The starting design is a nanobody of 121 residues, posed against a bacterial tellurite resistance protein of the TerB family, possibly just one domain of it. The structures and binding outcomes here are all predictions, with no experimental measurements behind them.

Target sequence: MTDESLLGRVATKLSEPPSYAEPGQKGSILTVAAASFGSKPTTDDVTQPTGFDPEAAALFEAVVESAYLVANADGHFDDTERAAFEQVVVTACQGAVEEGQVHALIEDLADLVQEDGIDKRIEMVARTISKVDHQQEVLRVASLLAQVSGGVSDEERDVLVKLQRAFELDDAALARALSEAEGAFAE

Starting nanobody: QVQLQESGGGVVGPGGSLRLACAFSGRIRAFSIMAWFRQTPGEERDFVAAIPWFGPGASYGDFVEGRFTITRDNAKNTVNLQMNFLKPEDTADYYCAAIGYRYYEGPKTYWGQGTQVTVSS

Here is the predicted structure of the unmutated complex.
Amino acid sequence: MTDESLLGRVATKLSEPPSYAEPGQKGSILTVAAASFGSKPTTDDVTQPTGFDPEAAALFEAVVESAYLVANADGHFDDTERAAFEQVVVTACQGAVEEGQVHALIEDLADLVQEDGIDKRIEMVARTISKVDHQQEVLRVASLLAQVSGGVSDEERDVLVKLQRAFELDDAALARALSEAEGAFAE
Amino acid sequence: QVQLQESGGGVVGPGGSLRLACAFSGRIRAFSIMAWFRQTPGEERDFVAAIPWFGPGASYGDFVEGRFTITRDNAKNTVNLQMNFLKPEDTADYYCAAIGYRYYEGPKTYWGQGTQVTVSS
């Protein structure tokens, strides 16, 4: 059984901005994106009724996919671990997304990885998450969510390195993300 | 792939009520909007109402003027449109739609076959 105290700590850290964030950032990239897609874009296209901001939704999906690819790195991401992952995402987003919504997203992402393979999915994530600040936060978010299974394994670290390279970030960026995730649970 | 089937259309007198239902099957995307549109012959489809499949927030076309209510039942995979105080101008084919987003594909819309509503004395 996954430790419920651990899931709560992970969700708490996922709702907080990184320690290196600029003053005034209200949450992590995951939670900011989730809170933003409830804003309705202005449009006169009668075939696309408003209900969410497509750019914020795309960012949320790509951030969740990045973390999913890391968590599923060795292919042994079972139903219990998947449910814990989904629960942590829902809890961290504090009502901006629903459990059924996150579950539907994870089901879709699992199909995409099966169809495309991990290298293609990393390429698509890197094309979607183009801002350097967001790319740096993705490494942190994925490192924190990897804690659901008890820490960052060698396989998960390999996927984090692939993300780092696809984002063209240096080794210091990855080291910061790992250190922040590990330090968050050193009490 | 989403499949949609409307029901509940018919003939009603002015001031009457009808309840349309849309049943759907298939996998619903995380960012899906369920909607009703209507169309009279020779015209563009008009937006009637929409509701996100997840989360709060219903929206309505201006002509609805508080007369219609869209609701959903996630457990039954249904979306309903309660139409009250119907006017002859509401006569149209009514279509259910599911509009889903995926970050690399943009929006994708699935349409039902439509159900006829006729308001006449």

Residues are numbered sequentially along each chain, without an antibody numbering scheme. In the binder's CDR1 loop, Phe31 rests against the target's Phe37, Phe52, Ala57, Phe60 and Glu61, while Arg27 forms a salt bridge with the target's Asp111. In CDR2, Phe54 lies on the target helix bearing Gly100, Gln101 and Ala104.

CDR3 places Tyr101 on the target's Phe52 and Pro54, Arg102 beside its Asp108, and Tyr104 on its Leu112 and Met124. The binder's Tyr103 hydrogen-bonds to the target's Glu61, Glu65 and Arg121. Each variant is compared with the baseline, the best design up to that point.

Problem. I'm tempted to drop the variant with isoleucine in place of Phe31. Would that mean missing a better predicted binder?

Solution. No, drop it; predicted binding declines. The phenylalanine ring lies in a largely hydrophobic patch, whereas isoleucine only grazes the target's Glu61. The pose shifts, and the binder's Tyr103 loses its backbone hydrogen bond to that glutamate. In this baseline, the shorter, branched side chain apparently cannot replace the ring.

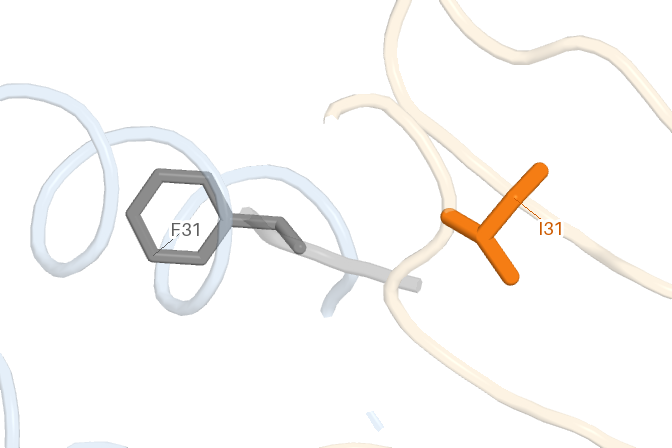
Isoleucine in place of Phe31, with the old side chain gray and the new one orange; target residues, blue in these close-ups, are too distant to appear here. Throughout, dashed lines are the polar contacts of just the one model drawn; the description keeps to bonds found in a majority of the models.

Problem. Is tryptophan in place of Phe54 a gain or a loss for predicted binding?

Solution. Seemingly a gain. Tryptophan keeps the CDR2 contacts with the target's Gly100, Gln101 and Ala104 and also reaches Glu98. Glycine and alanine leave a helix surface fairly open, which probably suits a broad, flat ring. Trp54 joins the baseline.

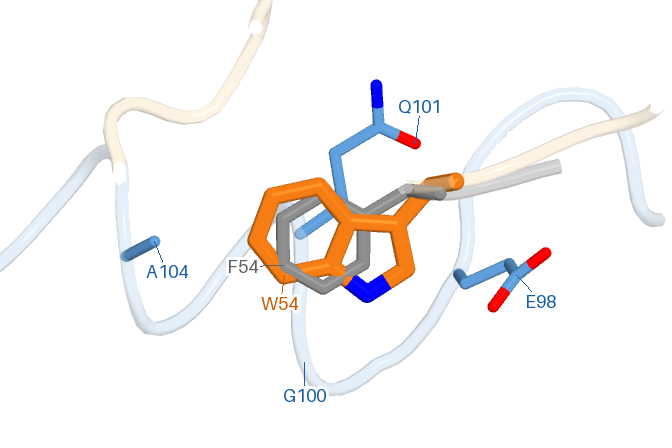
Tryptophan in place of Phe54, beside the target's Glu98, Gly100, Gln101 and Ala104.

Problem. With serine in place of Trp54 and isoleucine in place of Tyr104, is the binder predicted to attach better than before?

Solution. No, far less well, and no reliable pose emerges. The variant removes the ring covering the target's Gly100 and Gln101 along with the one against its Met124. Either loss could matter, and their effects cannot be separated.

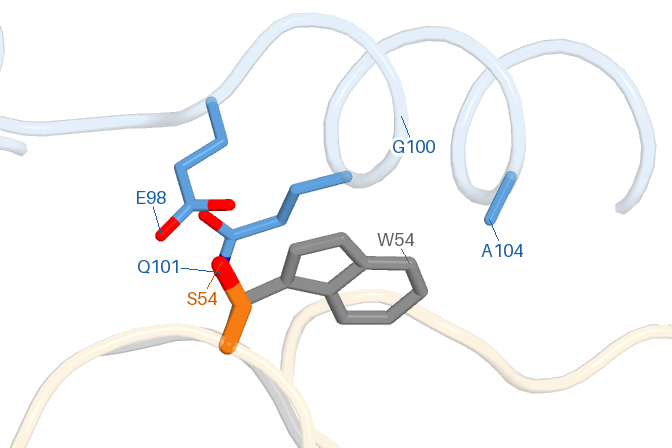
Serine in place of Trp54, with the target's Glu98, Gly100, Gln101 and Ala104.

Problem. Would discarding the variant with asparagine in place of Arg27 and arginine in place of Ser32 mean missing a better binder?

Solution. No; predicted binding falls sharply, leaving no trustworthy pose. Arg27 bonds to the target's Asp111 and the backbone of Glu107, and asparagine lacks its reach and charge. Ser32, also in CDR1, only brushes the target's Phe52. This variant alone cannot show which substitution is responsible.

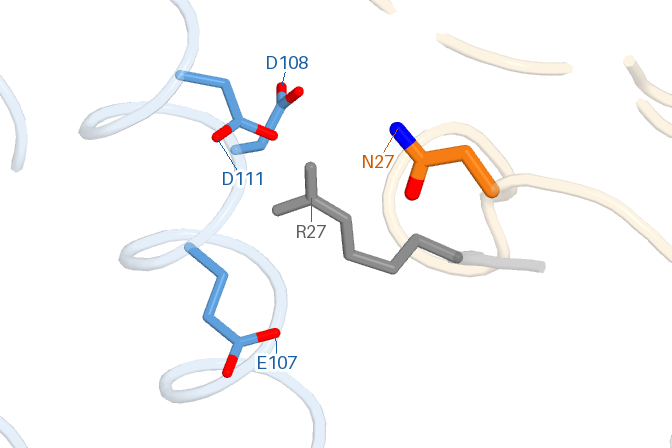
Asparagine in place of Arg27, near the target's Glu107, Asp108 and Asp111.

Problem. With Trp54 now present, is isoleucine in place of Phe31 a gain or a loss?

Solution. A predicted loss. The contacts with the target's aromatic patch again give way to a faint touch on Glu61. The pose moves, and the binder's Trp54 slips off the target's Ala104. The larger CDR2 ring does not appear to compensate.

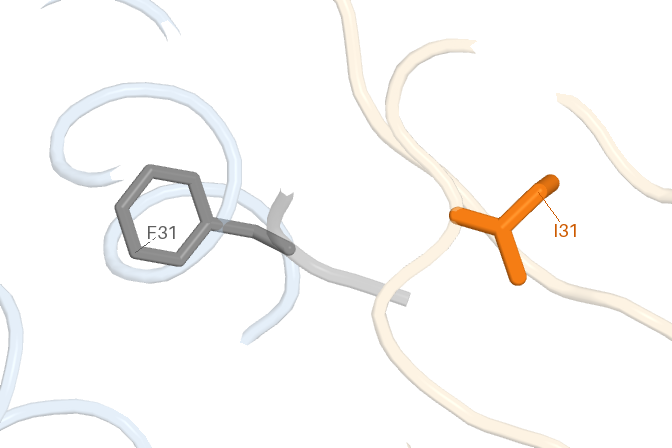
Isoleucine in place of Phe31, with no target residue near enough to draw.

Problem. With only arginine in place of Ser32, does the binder attach better?

Solution. No, it is predicted to attach much less well, without a dependable pose. A long, charged side chain may fit poorly where serine just skims the target's Phe52. This substitution could account for the earlier pair's result by itself, so the effect of Asn27 remains unknown.

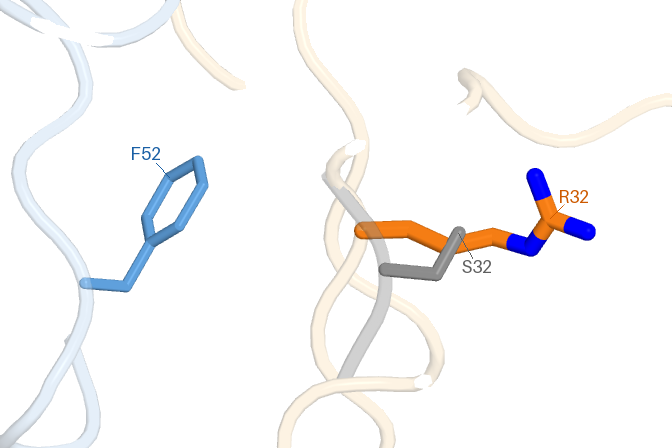
Arginine in place of Ser32, beside the target's Phe52.

Problem. If I leave out threonine in place of Ile99, do I miss a better binder?

Solution. No, predicted binding is about the same, and the baseline stands. This CDR3 residue trades a slight touch on the target's Thr47 for one on Val46. With so little contact, adding polarity seems to matter little.

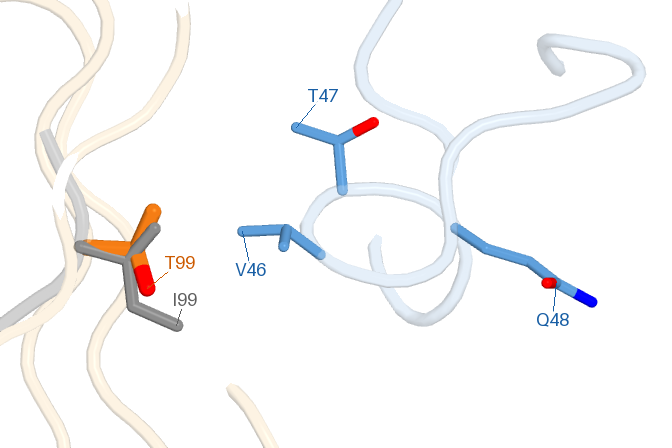
Threonine in place of Ile99, near the target's Val46, Thr47 and Gln48.

Problem. Are valine in place of Arg102 and lysine in place of Tyr103 together a gain or a loss?

Solution. Seemingly neither; the prediction is a wash, so neither is kept. Valine gives up the salt bridge to the target's Asp108, and lysine exchanges the tyrosine's packing and hydrogen bonds for a light touch on Thr128. In a shifted pose, however, the binder's Arg27 pairs with the target's Asp108 and its Arg29 with the target's Glu61. These new salt bridges may offset the losses.

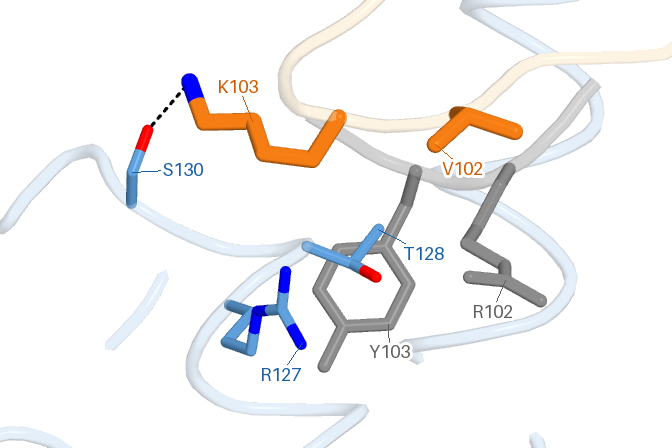
Valine in place of Arg102 and lysine in place of Tyr103, with the target's Arg127, Thr128 and Ser130.

Problem. Does the binder attach better with tyrosine in place of Phe31?

Solution. No, it is expected to attach less well. Tyrosine keeps the target's Phe37 and Ala57 but loses Phe52, Phe60 and Glu61, and the binder's Tyr103 loses some contacts too. The added hydroxyl may be hard to accommodate in this mostly nonpolar patch.

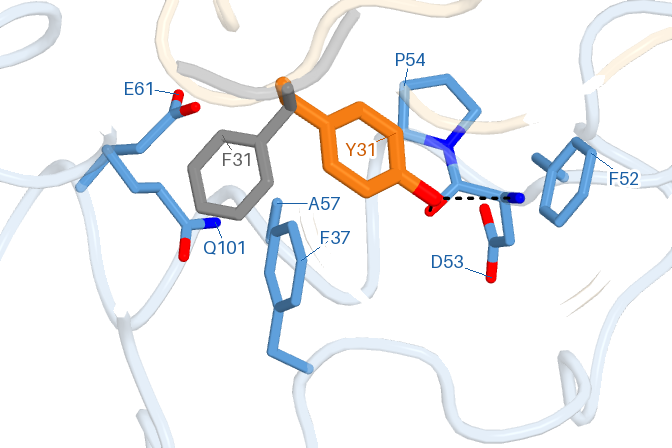
Tyrosine in place of Phe31, among the target's Phe37, Phe52, Ala57 and Glu61.

Problem. Would dropping leucine in place of Pro52 cost us a better binder?

Solution. No, drop it; computed binding declines. Proline in CDR2 hardly meets the target's Gly51, while leucine reaches its Phe37 and Phe52. The pose shifts, adding contacts with the target's Thr50 but taking the binder's Phe31 and Tyr101 off the target's Phe52. The new packing seems to displace more useful packing.

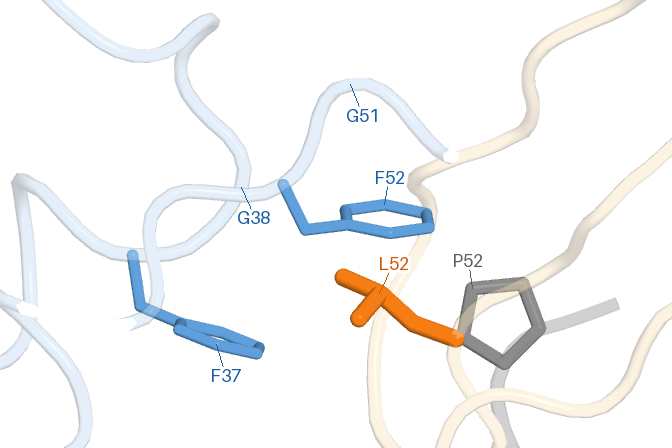
Leucine in place of Pro52, near the target's Phe37, Gly51 and Phe52.

Problem. In your view, is glycine in place of Phe31 a gain or a loss?

Solution. A large predicted loss, with no convincing pose. Glycine offers no side chain to the target's Phe37, Phe52 and Phe60. It also makes CDR1 more flexible, which may compound the missing packing.

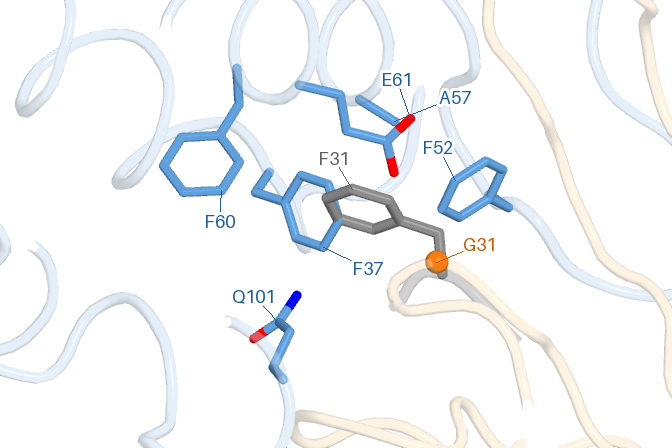
Glycine in place of Phe31, with the target's Phe37, Phe52, Ala57, Phe60 and Glu61.

Problem. With phenylalanine in place of Tyr101 and leucine in place of Pro107, does the binder attach better?

Solution. Yes, it is predicted to attach better. Tyr101 in the baseline lies against the target's Gln48 and Phe52; phenylalanine covers Phe52, Pro54, Ala57, Ala58 and Glu61. Leucine picks up the target's Gln48, where proline had no lasting contact. Shedding the hydroxyl may let the ring settle onto this nonpolar surface, though neither CDR3 substitution is tested alone. Both enter the baseline.

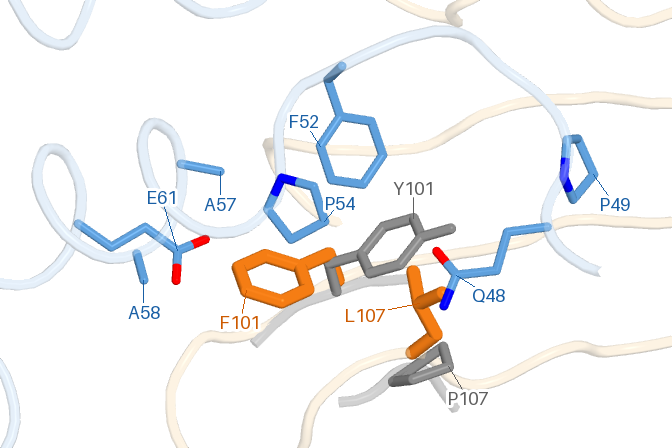
Phenylalanine in place of Tyr101 and leucine in place of Pro107, with the target's Gln48, Phe52, Pro54 and Ala57.

Problem. I'm tempted to skip phenylalanine in place of Trp54 combined with tyrosine in place of Phe101. Would I miss a better binder?

Solution. No; predicted binding drops steeply. The smaller CDR2 ring loses the target's Glu98. Tyrosine gains a hydrogen bond to the backbone of the target's Pro54 but leaves Phe52, Ala58 and Glu61. The bond apparently fails to repay the packing lost across the two sites.

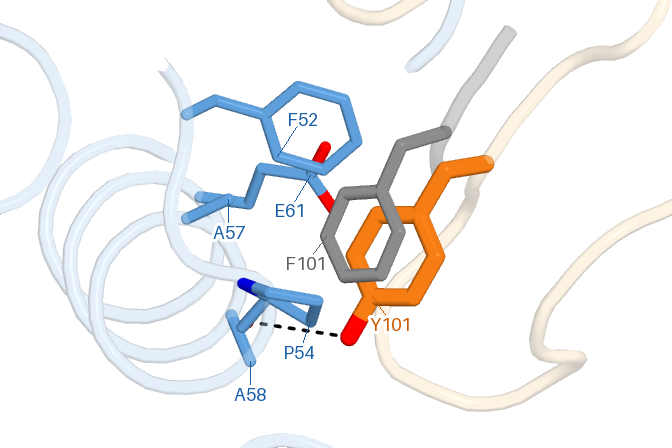
Tyrosine in place of Phe101, beside the target's Phe52, Pro54, Ala57, Ala58 and Glu61.

Problem. Do valine in place of Ser32 and valine in place of Gly100 add up to a gain or a loss?

Solution. A predicted gain, and both are carried forward. Neither binder position has a steady target contact before or after, although the salt bridge to the target's Asp108 passes from the binder's Arg27 to Arg29. The valines might stiffen CDR1 and CDR3, but the contacts do not explain the gain.

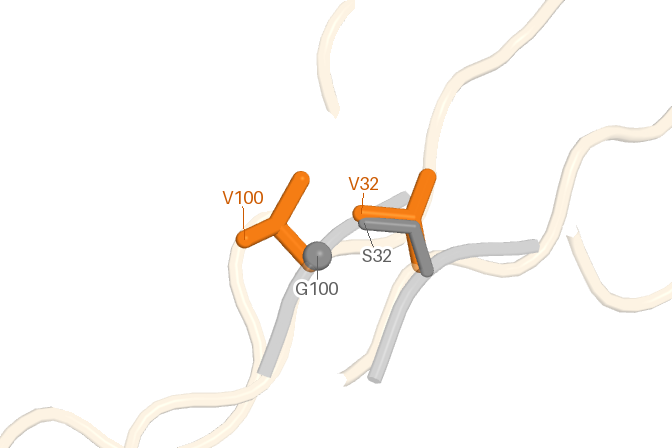
Valines in place of Ser32 and Gly100, with no target residue close enough to show.

Problem. On this baseline, does the binder attach better with isoleucine in place of Phe31?

Solution. Yes, the prediction is that it does, and Ile31 is kept. Isoleucine gives up all the ring's contacts, and the binder's Arg27 lets go of the target's Glu107 and Asp111. Meanwhile the binder's Arg29 settles against the target's Ala104, Glu107 and Asp108. The reversal may arise because the binder's Phe101 now covers part of the same patch, leaving CDR1 freer to rearrange.

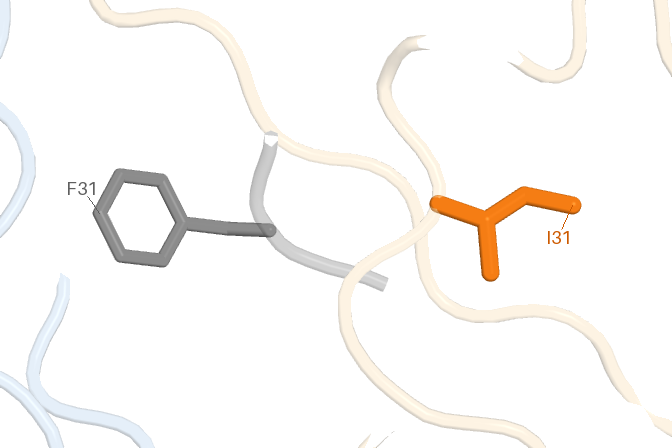
Isoleucine in place of Phe31, without any target residue in drawing range.

Problem. Would setting aside serine in place of Gly55 together with lysine in place of Tyr104 mean missing a better binder?

Solution. No; predicted binding is far poorer, and no credible pose remains. Gly55 bonds through its backbone to the target's Glu98, and serine may disturb that CDR2 geometry. Lysine replaces a ring on the target's Leu112 with a positive charge near its Arg121. Either could be responsible.

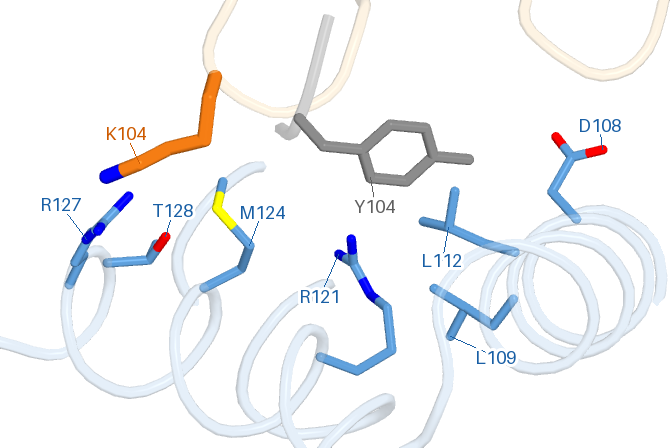
Lysine in place of Tyr104, near the target's Leu112, Arg121 and Met124.

Problem. Is asparagine in place of Trp54, with phenylalanine in place of Leu107, a gain or a loss?

Solution. A large predicted loss. Asparagine keeps the target's Glu98 and hydrogen-bonds to Gln101 but leaves Gly100. Phenylalanine packs against the target's Phe52 and Pro54, where leucine only grazed Phe52. The pose shifts, and the binder's Arg29 loses its packing on the target's Ala104, Glu107 and Asp108. Losing the broad ring is a plausible cause, but Phe107 may contribute.

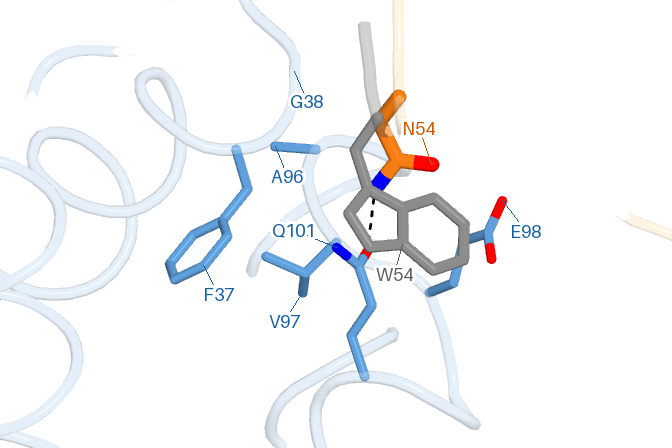
Asparagine in place of Trp54, with the target's Val97, Glu98 and Gln101.

The best design overall carries Ile31, Val32, Trp54, Val100, Phe101 and Leu107. Its modelled interface is confident, and it is predicted to bind far better than the starting design.

Final nanobody: QVQLQESGGGVVGPGGSLRLACAFSGRIRAIVIMAWFRQTPGEERDFVAAIPWWGPGASYGDFVEGRFTITRDNAKNTVNLQMNFLKPEDTADYYCAAIVFRYYEGLKTYWGQGTQVTVSS

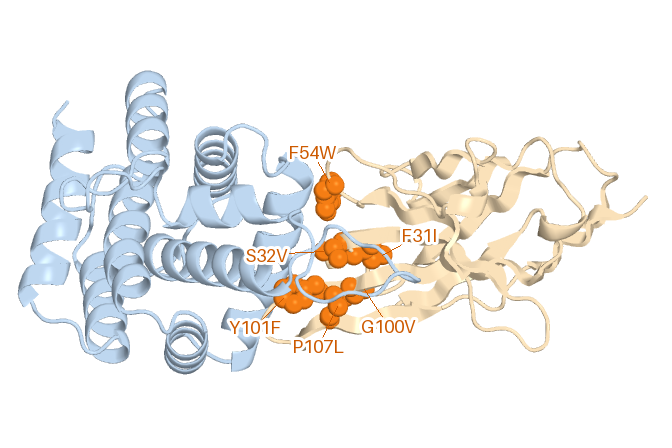
The final complex, with the target pale blue, the binder pale orange and the substituted side chains as orange spheres.

The predictions favor broad rings at two sites: tryptophan at binder position 54, over the target's Glu98, Gly100 and Gln101, and phenylalanine at position 101, over the target's Phe52, Pro54, Ala57 and Ala58. Binder position 31 prefers phenylalanine in the early baselines and favors isoleucine only after the neighboring loops change. Valines at binder positions 32 and 100 help as a pair.

The target's acidic Glu61, Asp108 and Asp111 are met by the binder's Arg29 and Arg102, while the binder's Tyr103 hydrogen-bonds to the target's Glu65 and Arg121. These contacts seem negotiable, since replacing Arg102 and Tyr103 together changes little in the prediction.

On the binder, the predictions argue against arginine at 32, glycine or tyrosine at 31, and leucine at 52. Shrinking Trp54 or replacing Gly55 or Tyr104 also looks risky, though that evidence comes mostly from paired substitutions.